# Mutating a minibinder against a Shewanella orphan protein

The target is an orphan protein from Shewanella, or possibly one domain of it.

Target sequence: MRFQVQFTLAIRSFDRKRAAFLSKKLTLPFVPFVGLQLVEPSGNSEPVISVAWSDETQTFHCHIDAIQAQMPQGCELDLDYLIESARENGWEGAAKIYDLAA

Starting binder sequence: GKSTKELMIEFLKKLKKRAEGLNLDDVKHTLSEVEQVDEDDEEKIEILIDHAMAAYVKVMEELEEEDEEGEEILELLNAVLKENGLSFSESN

A model of the two together, with the target as the first chain:
């Protein structure tokens, strides 16, 4: 049995002032659940924190816990690095980076 | 005044109506999450704000047009963000 699943991910910069948003579609042999992690080439994803079923699209929608950049801009594991890593793992989006200035 | 939860619900309902005819799954999912959240759960509220922004971005990128209704929706999103010390704009 095959299930269509869409995951949504937010990534925040180290200072939390910038954000990018990505999604990924998978077909899974099981129903996704809260706590599920994806094993990806760059490491495990953050866990799924909510799951919804859409009858209209016959798709499970999952929100993954947000990723916080661990280093300042221009260092390893900054926002740009995390976006590129996500794209290498098959995530789509982050066409724009958004300012969240306080 | 309205709580962050109430503002997010108002925002997401308006976004849902504007997105009619598009894939609404992210908007509906986020709205359901916000409707169920305990408004005193500050950590969950912060996460849901990120989900609300993701839904907004997805809908607006698919629409590719500016109109009066889109401006109203952005004002509601900024009301949510302002309650939490933020404002929303594109980076250059």
């Amino acid at each position: 049995m095959r299930f269509q699943v869409q995951f949504t991910l937010a990534i925040r910069s180290f200072d939390r002032k910038r954000a990018a948003f990505l999604s990924k579609k998978l077909t899974l042999p099981f129903v996704p659940f809260v706590g599920l992690q994806l094993v990806e080439p760059s490491g495990n994803s953050e866990p799924v924190i909510s799951v919804a079923w859409s009858d209209e699209t016959q798709t499970f929608h999952c929100h993954i816990d947000a990723i916080q950049a661990q280093m300042p801009q221009g260092c390893e594991l900054d926002l740009d690095y995390l976006i590129e890593s996500a794209r290498e793992n098959g995530w789509e989006g982050a066409a724009k980076i958004y300012d969240l200035a306080a | 005044g309205k709580s962050t939860k109430e503002l997010m619900i108002e925002f997401l309902k308006k976004l849902k109506k504007r997105a009619e005819g598009l894939n609404l799954d992210d908007v509906k999912h986020t709205l359901s999450e916000v409707e169920q959240v305990d408004e005193d759960d500050e950590e969950k509220i912060e996460i849901l704000i990120d989900h609300a922004m993701a839904a907004y971005v997805k809908v607006m990128e698919e629409l590719e047009e500016e109109d009066e209704e889109g401006e109203e929706i952005l004002e509601l999103l900024n009301a949510v963000l302002k309650e939490n010390g933020l404002s929303f704009s594109e980076s250059n």

All structures and effects on binding here are a model's predictions, not measurements.

## 1. H51S

Problem: With the starting binder as the template, state how its H51S mutation alters the predicted interaction.

Solution: The predicted interaction is diminished. In the binder's third helix, H51 rests against target I49 and H63 and hydrogen-bonds to H63. Serine is probably too short to do the same, though the mutant cannot be placed reliably on the target.

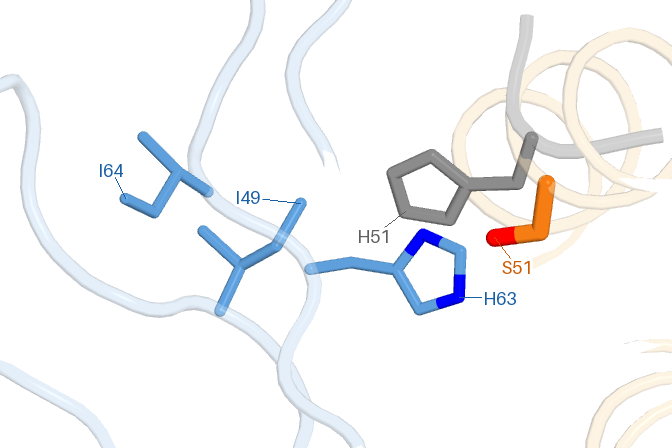
H51S near target I49, H63 and I64, with the old side chain gray, the new one orange and target residues blue. In every panel, a dashed line is a polar contact in that particular model; some don't hold up in repeat predictions, and the text doesn't count them.

## 2. H51Q/V57L/S89N

Problem: Does predicted binding get better or worse with H51Q/V57L/S89N?

Solution: Worse, most likely. Besides replacing the H51 ring, this mutant enlarges V57, which lies against target F21 and Y98, and changes loop residue S89, whose backbone pairs with target D99. Its position on the target is uncertain, and no single mutation can be blamed.

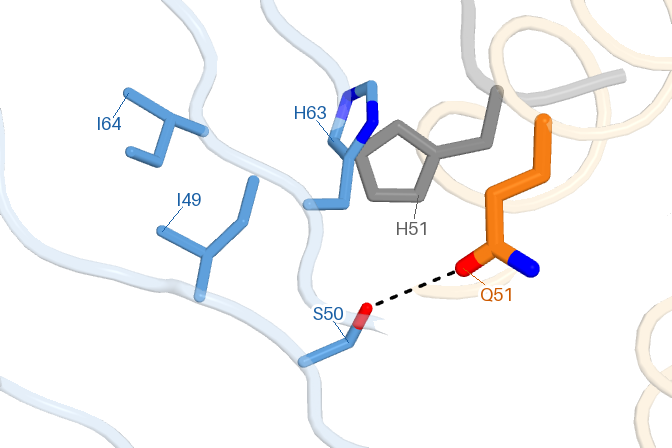
H51Q with target I49, S50, H63 and I64.

## 3. M53E/L86Q/E90K

Problem: Is M53E/L86Q/E90K expected to enhance or reduce affinity?

Solution: It is expected to reduce it. M53E puts a charge where methionine meets the hydrophobic target residues F21 and L100, and E90K reverses the charge that pairs with target K96. Binder L86 only grazes the target's C-terminus. Either charge change could hurt, but no dependable complex emerges to tell us which.

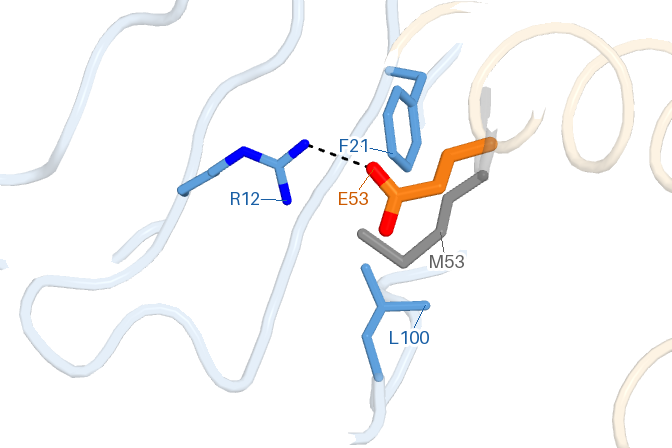
M53E with target R12, F21 and L100.

## 4. D50N

Problem: What is the likely effect of D50N?

Solution: Likely a loss in binding. In the third helix, D50 sits against target A10 and forms a salt bridge with R12. Asparagine has nearly the same shape but is neutral, so the charge probably matters, although the mutant's own contacts are unresolved.

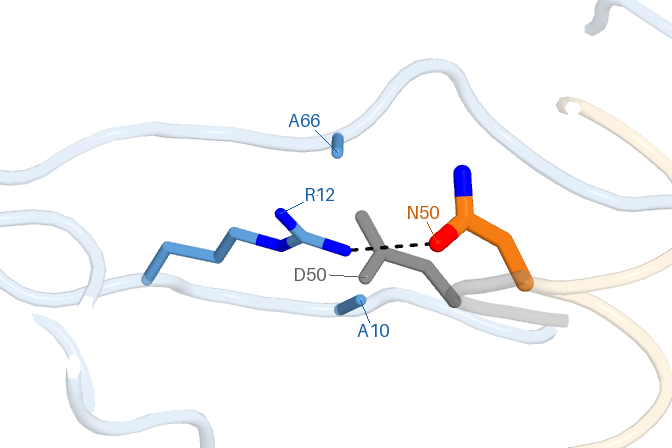
D50N with target A10, R12 and A66.

## 5. T30V/D50K/A54M

Problem: Is the interaction likely to be reinforced by T30V/D50K/A54M?

Solution: No, it is likely undermined. D50K brings a positive charge toward target R12, A54M adds bulk where alanine already meets target F21, and T30V removes a hydroxyl near target H63. The D50N result makes the lysine a suspect, but the mutations are not separated and the docking is unreliable.

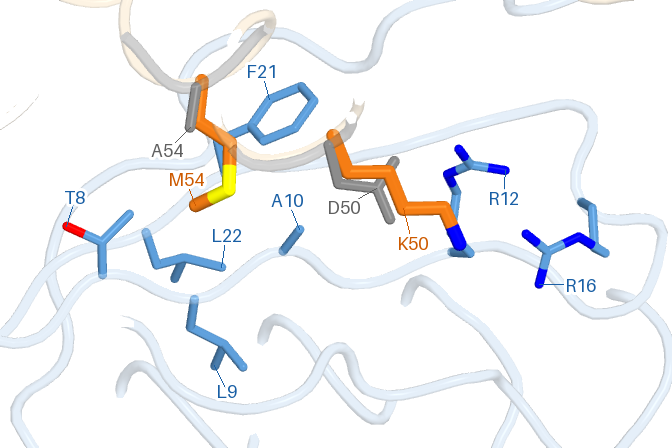
D50K and A54M laid onto the template's pose, with target residues including A10, R12 and F21.

## 6. E33H

Problem: State how E33H alters the predicted interaction.

Solution: The predicted interaction is diminished. From the binder's second helix, E33 hydrogen-bonds to target S50 and H63. A carboxylate is a good acceptor for serine and histidine donors, and a mostly neutral ring may be a poor substitute. The model finds no convincing arrangement for this mutant.

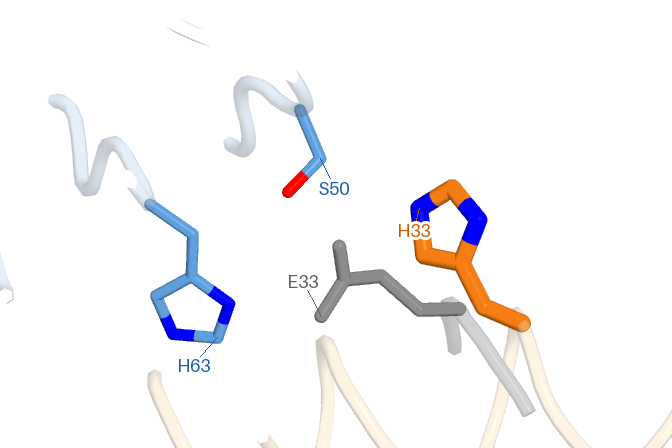
E33H with target S50 and H63.

## 7. T30I

Problem: Does predicted binding get better or worse with T30I?

Solution: Worse, most likely. Binder T30, in the second helix, only brushes target H63, and the mutant has no trustworthy placement, so contacts explain little. Isoleucine, like the valine tried earlier, lacks a hydroxyl, which may matter beside histidine.

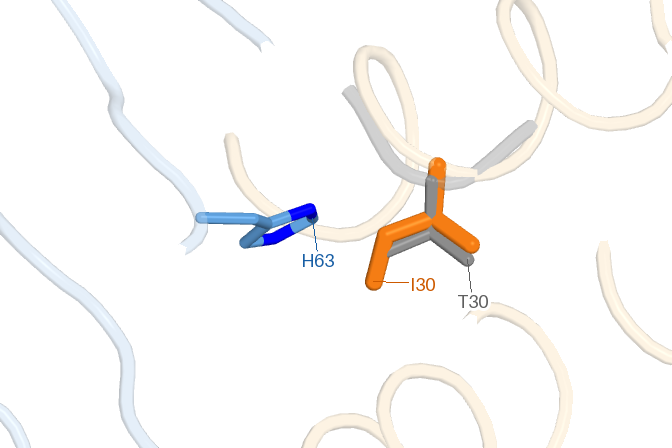
T30I laid onto the template's pose, beside target H63.

## 8. F88M

Problem: Is F88M expected to enhance or reduce affinity?

Solution: It is expected to do neither. In the binder's C-terminal loop, methionine covers target Y98 and L100 as phenylalanine does, suggesting that a large hydrophobic group suffices. Elsewhere, binder H29 loses contact with target S50 and V51, while binder H51 gains a hydrogen bond to S50 and binder E61 reaches target A95. The template keeps F88.

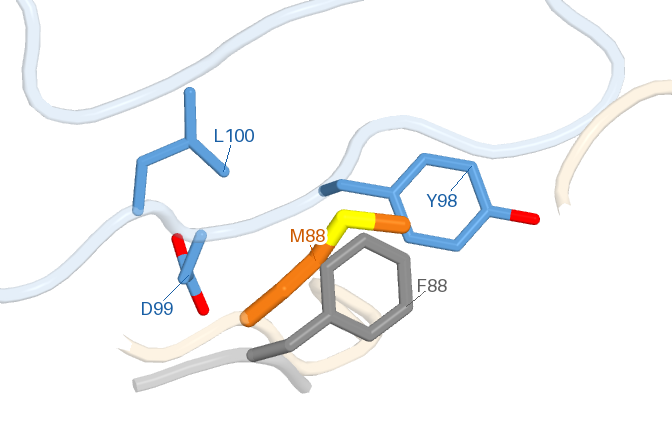
F88M with target Y98, D99 and L100.

## 9. D25R

Problem: What is the likely effect of D25R?

Solution: Likely a loss in binding. In the second helix, D25 hydrogen-bonds to target S54, T57 and H61. Arginine is long and donates hydrogen bonds rather than accepting them, and its failure to settle into a clear complex may reflect that mismatch.

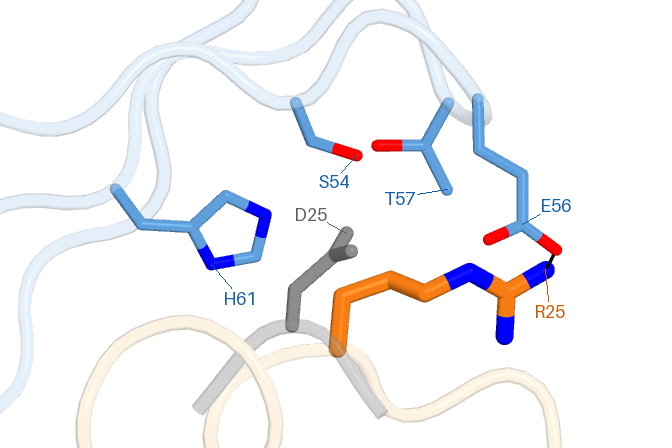
D25R with target S54, E56, T57 and H61.

## 10. K58N

Problem: Is the interaction likely to be reinforced by K58N?

Solution: No, it is likely undermined. Binder K58, in the third helix, has only a glancing contact with target Q6, and the mutant's binding mode is uncertain. The contacts do not explain the loss, though asparagine's poor fit to helices could contribute.

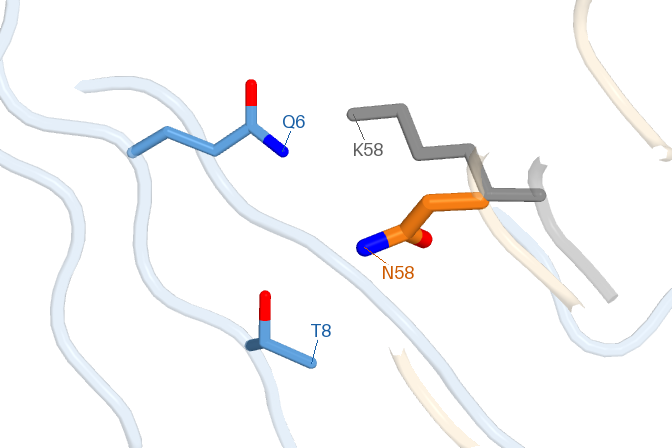
K58N with target Q6 and T8.

## 11. H29N/A54Y/F88R

Problem: State how H29N/A54Y/F88R alters the predicted interaction.

Solution: The predicted interaction is diminished. Binder H29 lies across target S50 to A52 and H61 to H63, and asparagine offers less surface. A54Y may crowd target F21, while F88R brings a charge to target Y98 and L100. Without a credible complex, each remains only a possible cause.

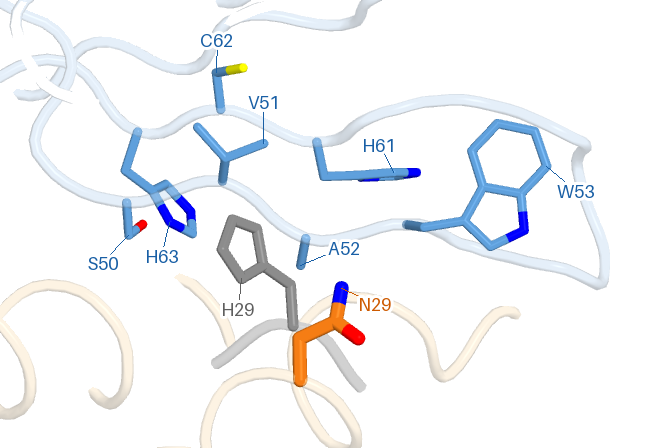
H29N with target S50 to W53 and H61 to H63.

## 12. D26L

Problem: Does predicted binding get better or worse with D26L?

Solution: Most likely neither, though the mutant's placement is doubtful. In the second helix, D26 hydrogen-bonds to target Q6 and H61. Leucine's side chain cannot, so those bonds may contribute little. The starting binder remains the template.

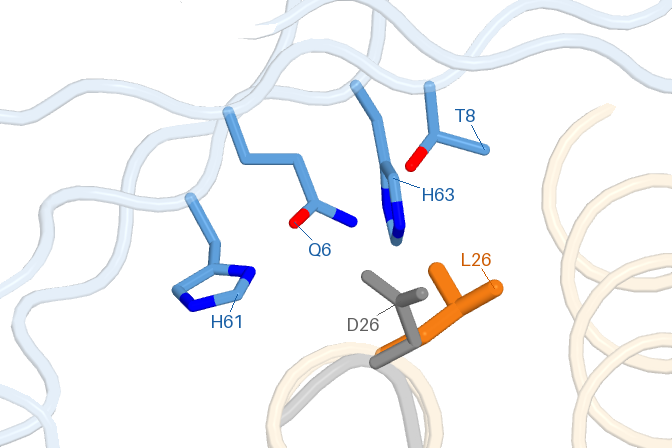
D26L laid onto the template's pose, with target Q6, T8, H61 and H63.

## 13. E33D

Problem: Is E33D expected to enhance or reduce affinity?

Solution: It is expected to enhance it greatly, and this mutant becomes the template. Aspartate keeps the hydrogen bonds to target S50 and H63 with a shorter, less flexible side chain, which may let the helices seat better.

Binder H29 gains a hydrogen bond to target H63, and binder D50 fits more closely against target R12. Binder H51 gains contact with target T8 while losing I49 and its hydrogen bond to H63. The salt bridge from binder K28 to target E56 also disappears.

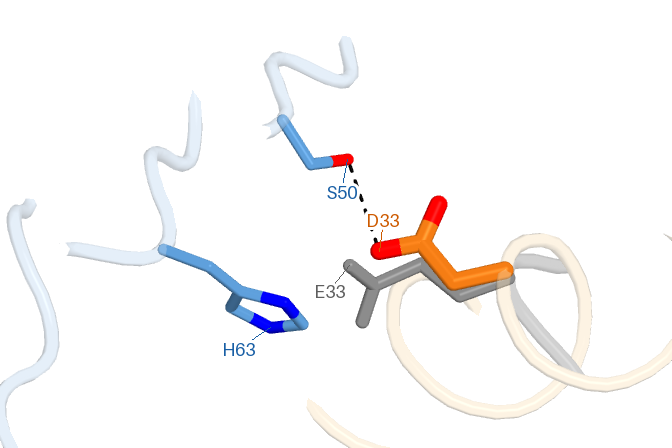
E33D with target S50 and H63.

## 14. M53Y

Problem: What is the likely effect of M53Y on the E33D template?

Solution: Likely a large loss in binding. Tyrosine keeps methionine's contacts with target F21 and L100 and adds Y98. However, binder V57 loses target F21, and binder H51 loses a hydrogen bond to the backbone of target I64. The rigid ring may wedge the third helix out of position.

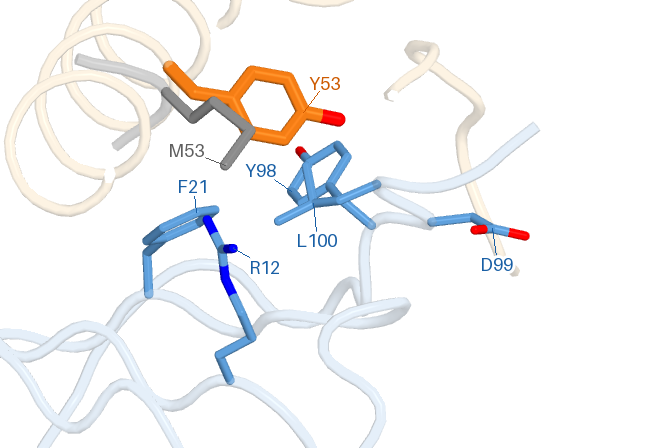
M53Y with target residues including F21, Y98 and L100.

## 15. K58F/S87G/S89K

Problem: Is the interaction likely to be reinforced by K58F/S87G/S89K?

Solution: Yes, it is likely reinforced, and these mutations join E33D in the template. Where lysine skims target Q6, F58 nestles against target T8, F21 and L22, a largely hydrophobic patch. G87 and K89 keep the loop's backbone pairing with target L100 and D99, but lose the serines' additional bonds to the backbones of A101 and D99.

Binder K28 regains target E56, binder H29 bonds to the backbone of target H61, and binder S91 leans on target I97. Binder D26 and L86 lose target Q6 and L100, respectively. Burying F58 is a plausible source of the gain, but no mutant isolates it.

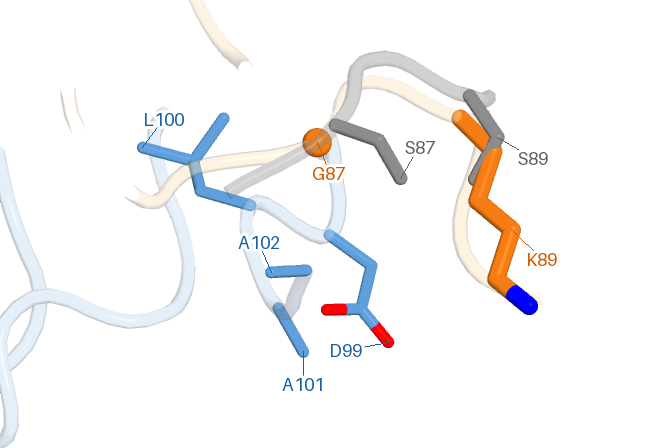
S87G and S89K with target D99, L100, A101 and A102.

## 16. H29S

Problem: State how H29S alters the predicted interaction.

Solution: The predicted interaction is greatly diminished. Binder H29 spans two target strands and hydrogen-bonds to S50 and the H61 backbone, whereas serine hardly reaches target A52, H61 and H63. Binder D33 also loses its bond to target H63, and binder H51 leaves target T8. The ring probably braces its neighbours, and an added bond from binder S91 to the target's I97 backbone does not compensate.

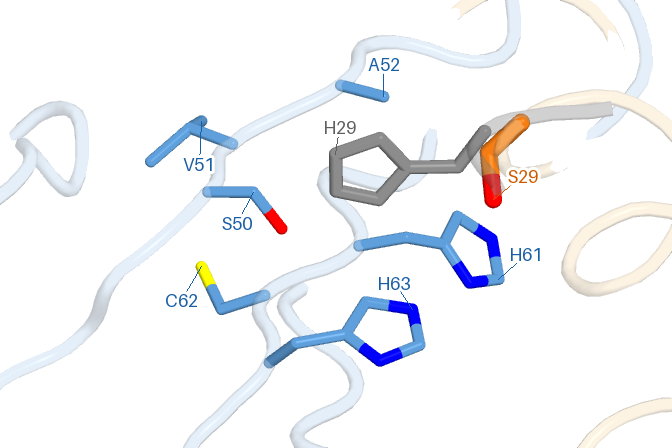
H29S with target S50 to A52 and H61 to H63.

## 17. D26W/K89E/E90G

Problem: Does predicted binding get better or worse with D26W/K89E/E90G?

Solution: Much worse, most likely. W26 lies against target Q6, T8 and H61, where this template's aspartate makes little contact. But E89, while keeping its backbone bond, sets a negative charge beside target D99, and G90 gives up the salt bridge to target K96. Binder S91 also detaches from target I97. The loop may be fraying, though tryptophan cannot be cleared of a part in the loss.

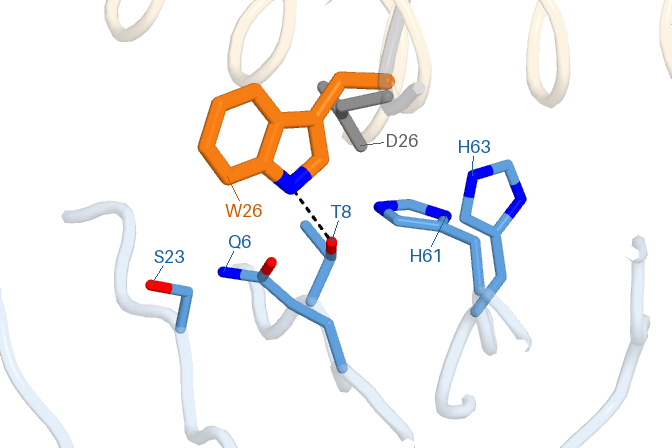
D26W with target residues including Q6, T8 and H61.

## What the predictions favor

The best design carries E33D/K58F/S87G/S89K. It is predicted to bind far better than the starting binder, with a confidently modelled interface.

Final binder sequence: GKSTKELMIEFLKKLKKRAEGLNLDDVKHTLSDVEQVDEDDEEKIEILIDHAMAAYVFVMEELEEEDEEGEEILELLNAVLKENGLGFKESN

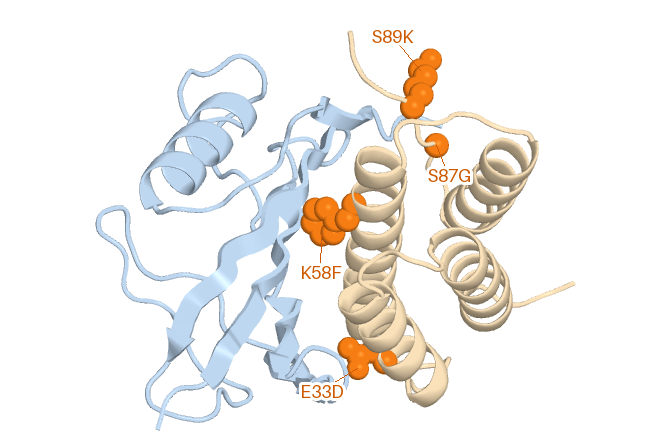
The final complex, with the target pale blue, the binder pale orange and the side chains that differ from the start as orange spheres.

Against the target's polar surface around S50, H61 and H63, the predictions favor histidine at binder position 29 and a short carboxylate at 33, the clearest single gain. They also favor keeping binder D25 for target S54 and T57, T30 for its hydrogen bond to target H63 in the final model, and H51 for target T8 and H63. Binder position 50 appears to need an acid opposite target R12.

Around target F21, the preferred binder has hydrophobic M53, A54, V57 and F58, although only position 53 has its final residue tested alone against an alternative. The binder's loop pairs its backbone with target I97 to L100, sets E90 against target K96, and covers target Y98 and L100 with a large hydrophobic residue at 88, where phenylalanine and methionine fare alike.

The predictions argue against serine at binder position 29 or 51, arginine at 25, isoleucine at 30, histidine at 33, asparagine at 50 or 58, and tyrosine at 53. With less certainty, they also discourage placing like charges beside target R12, K96 or D99.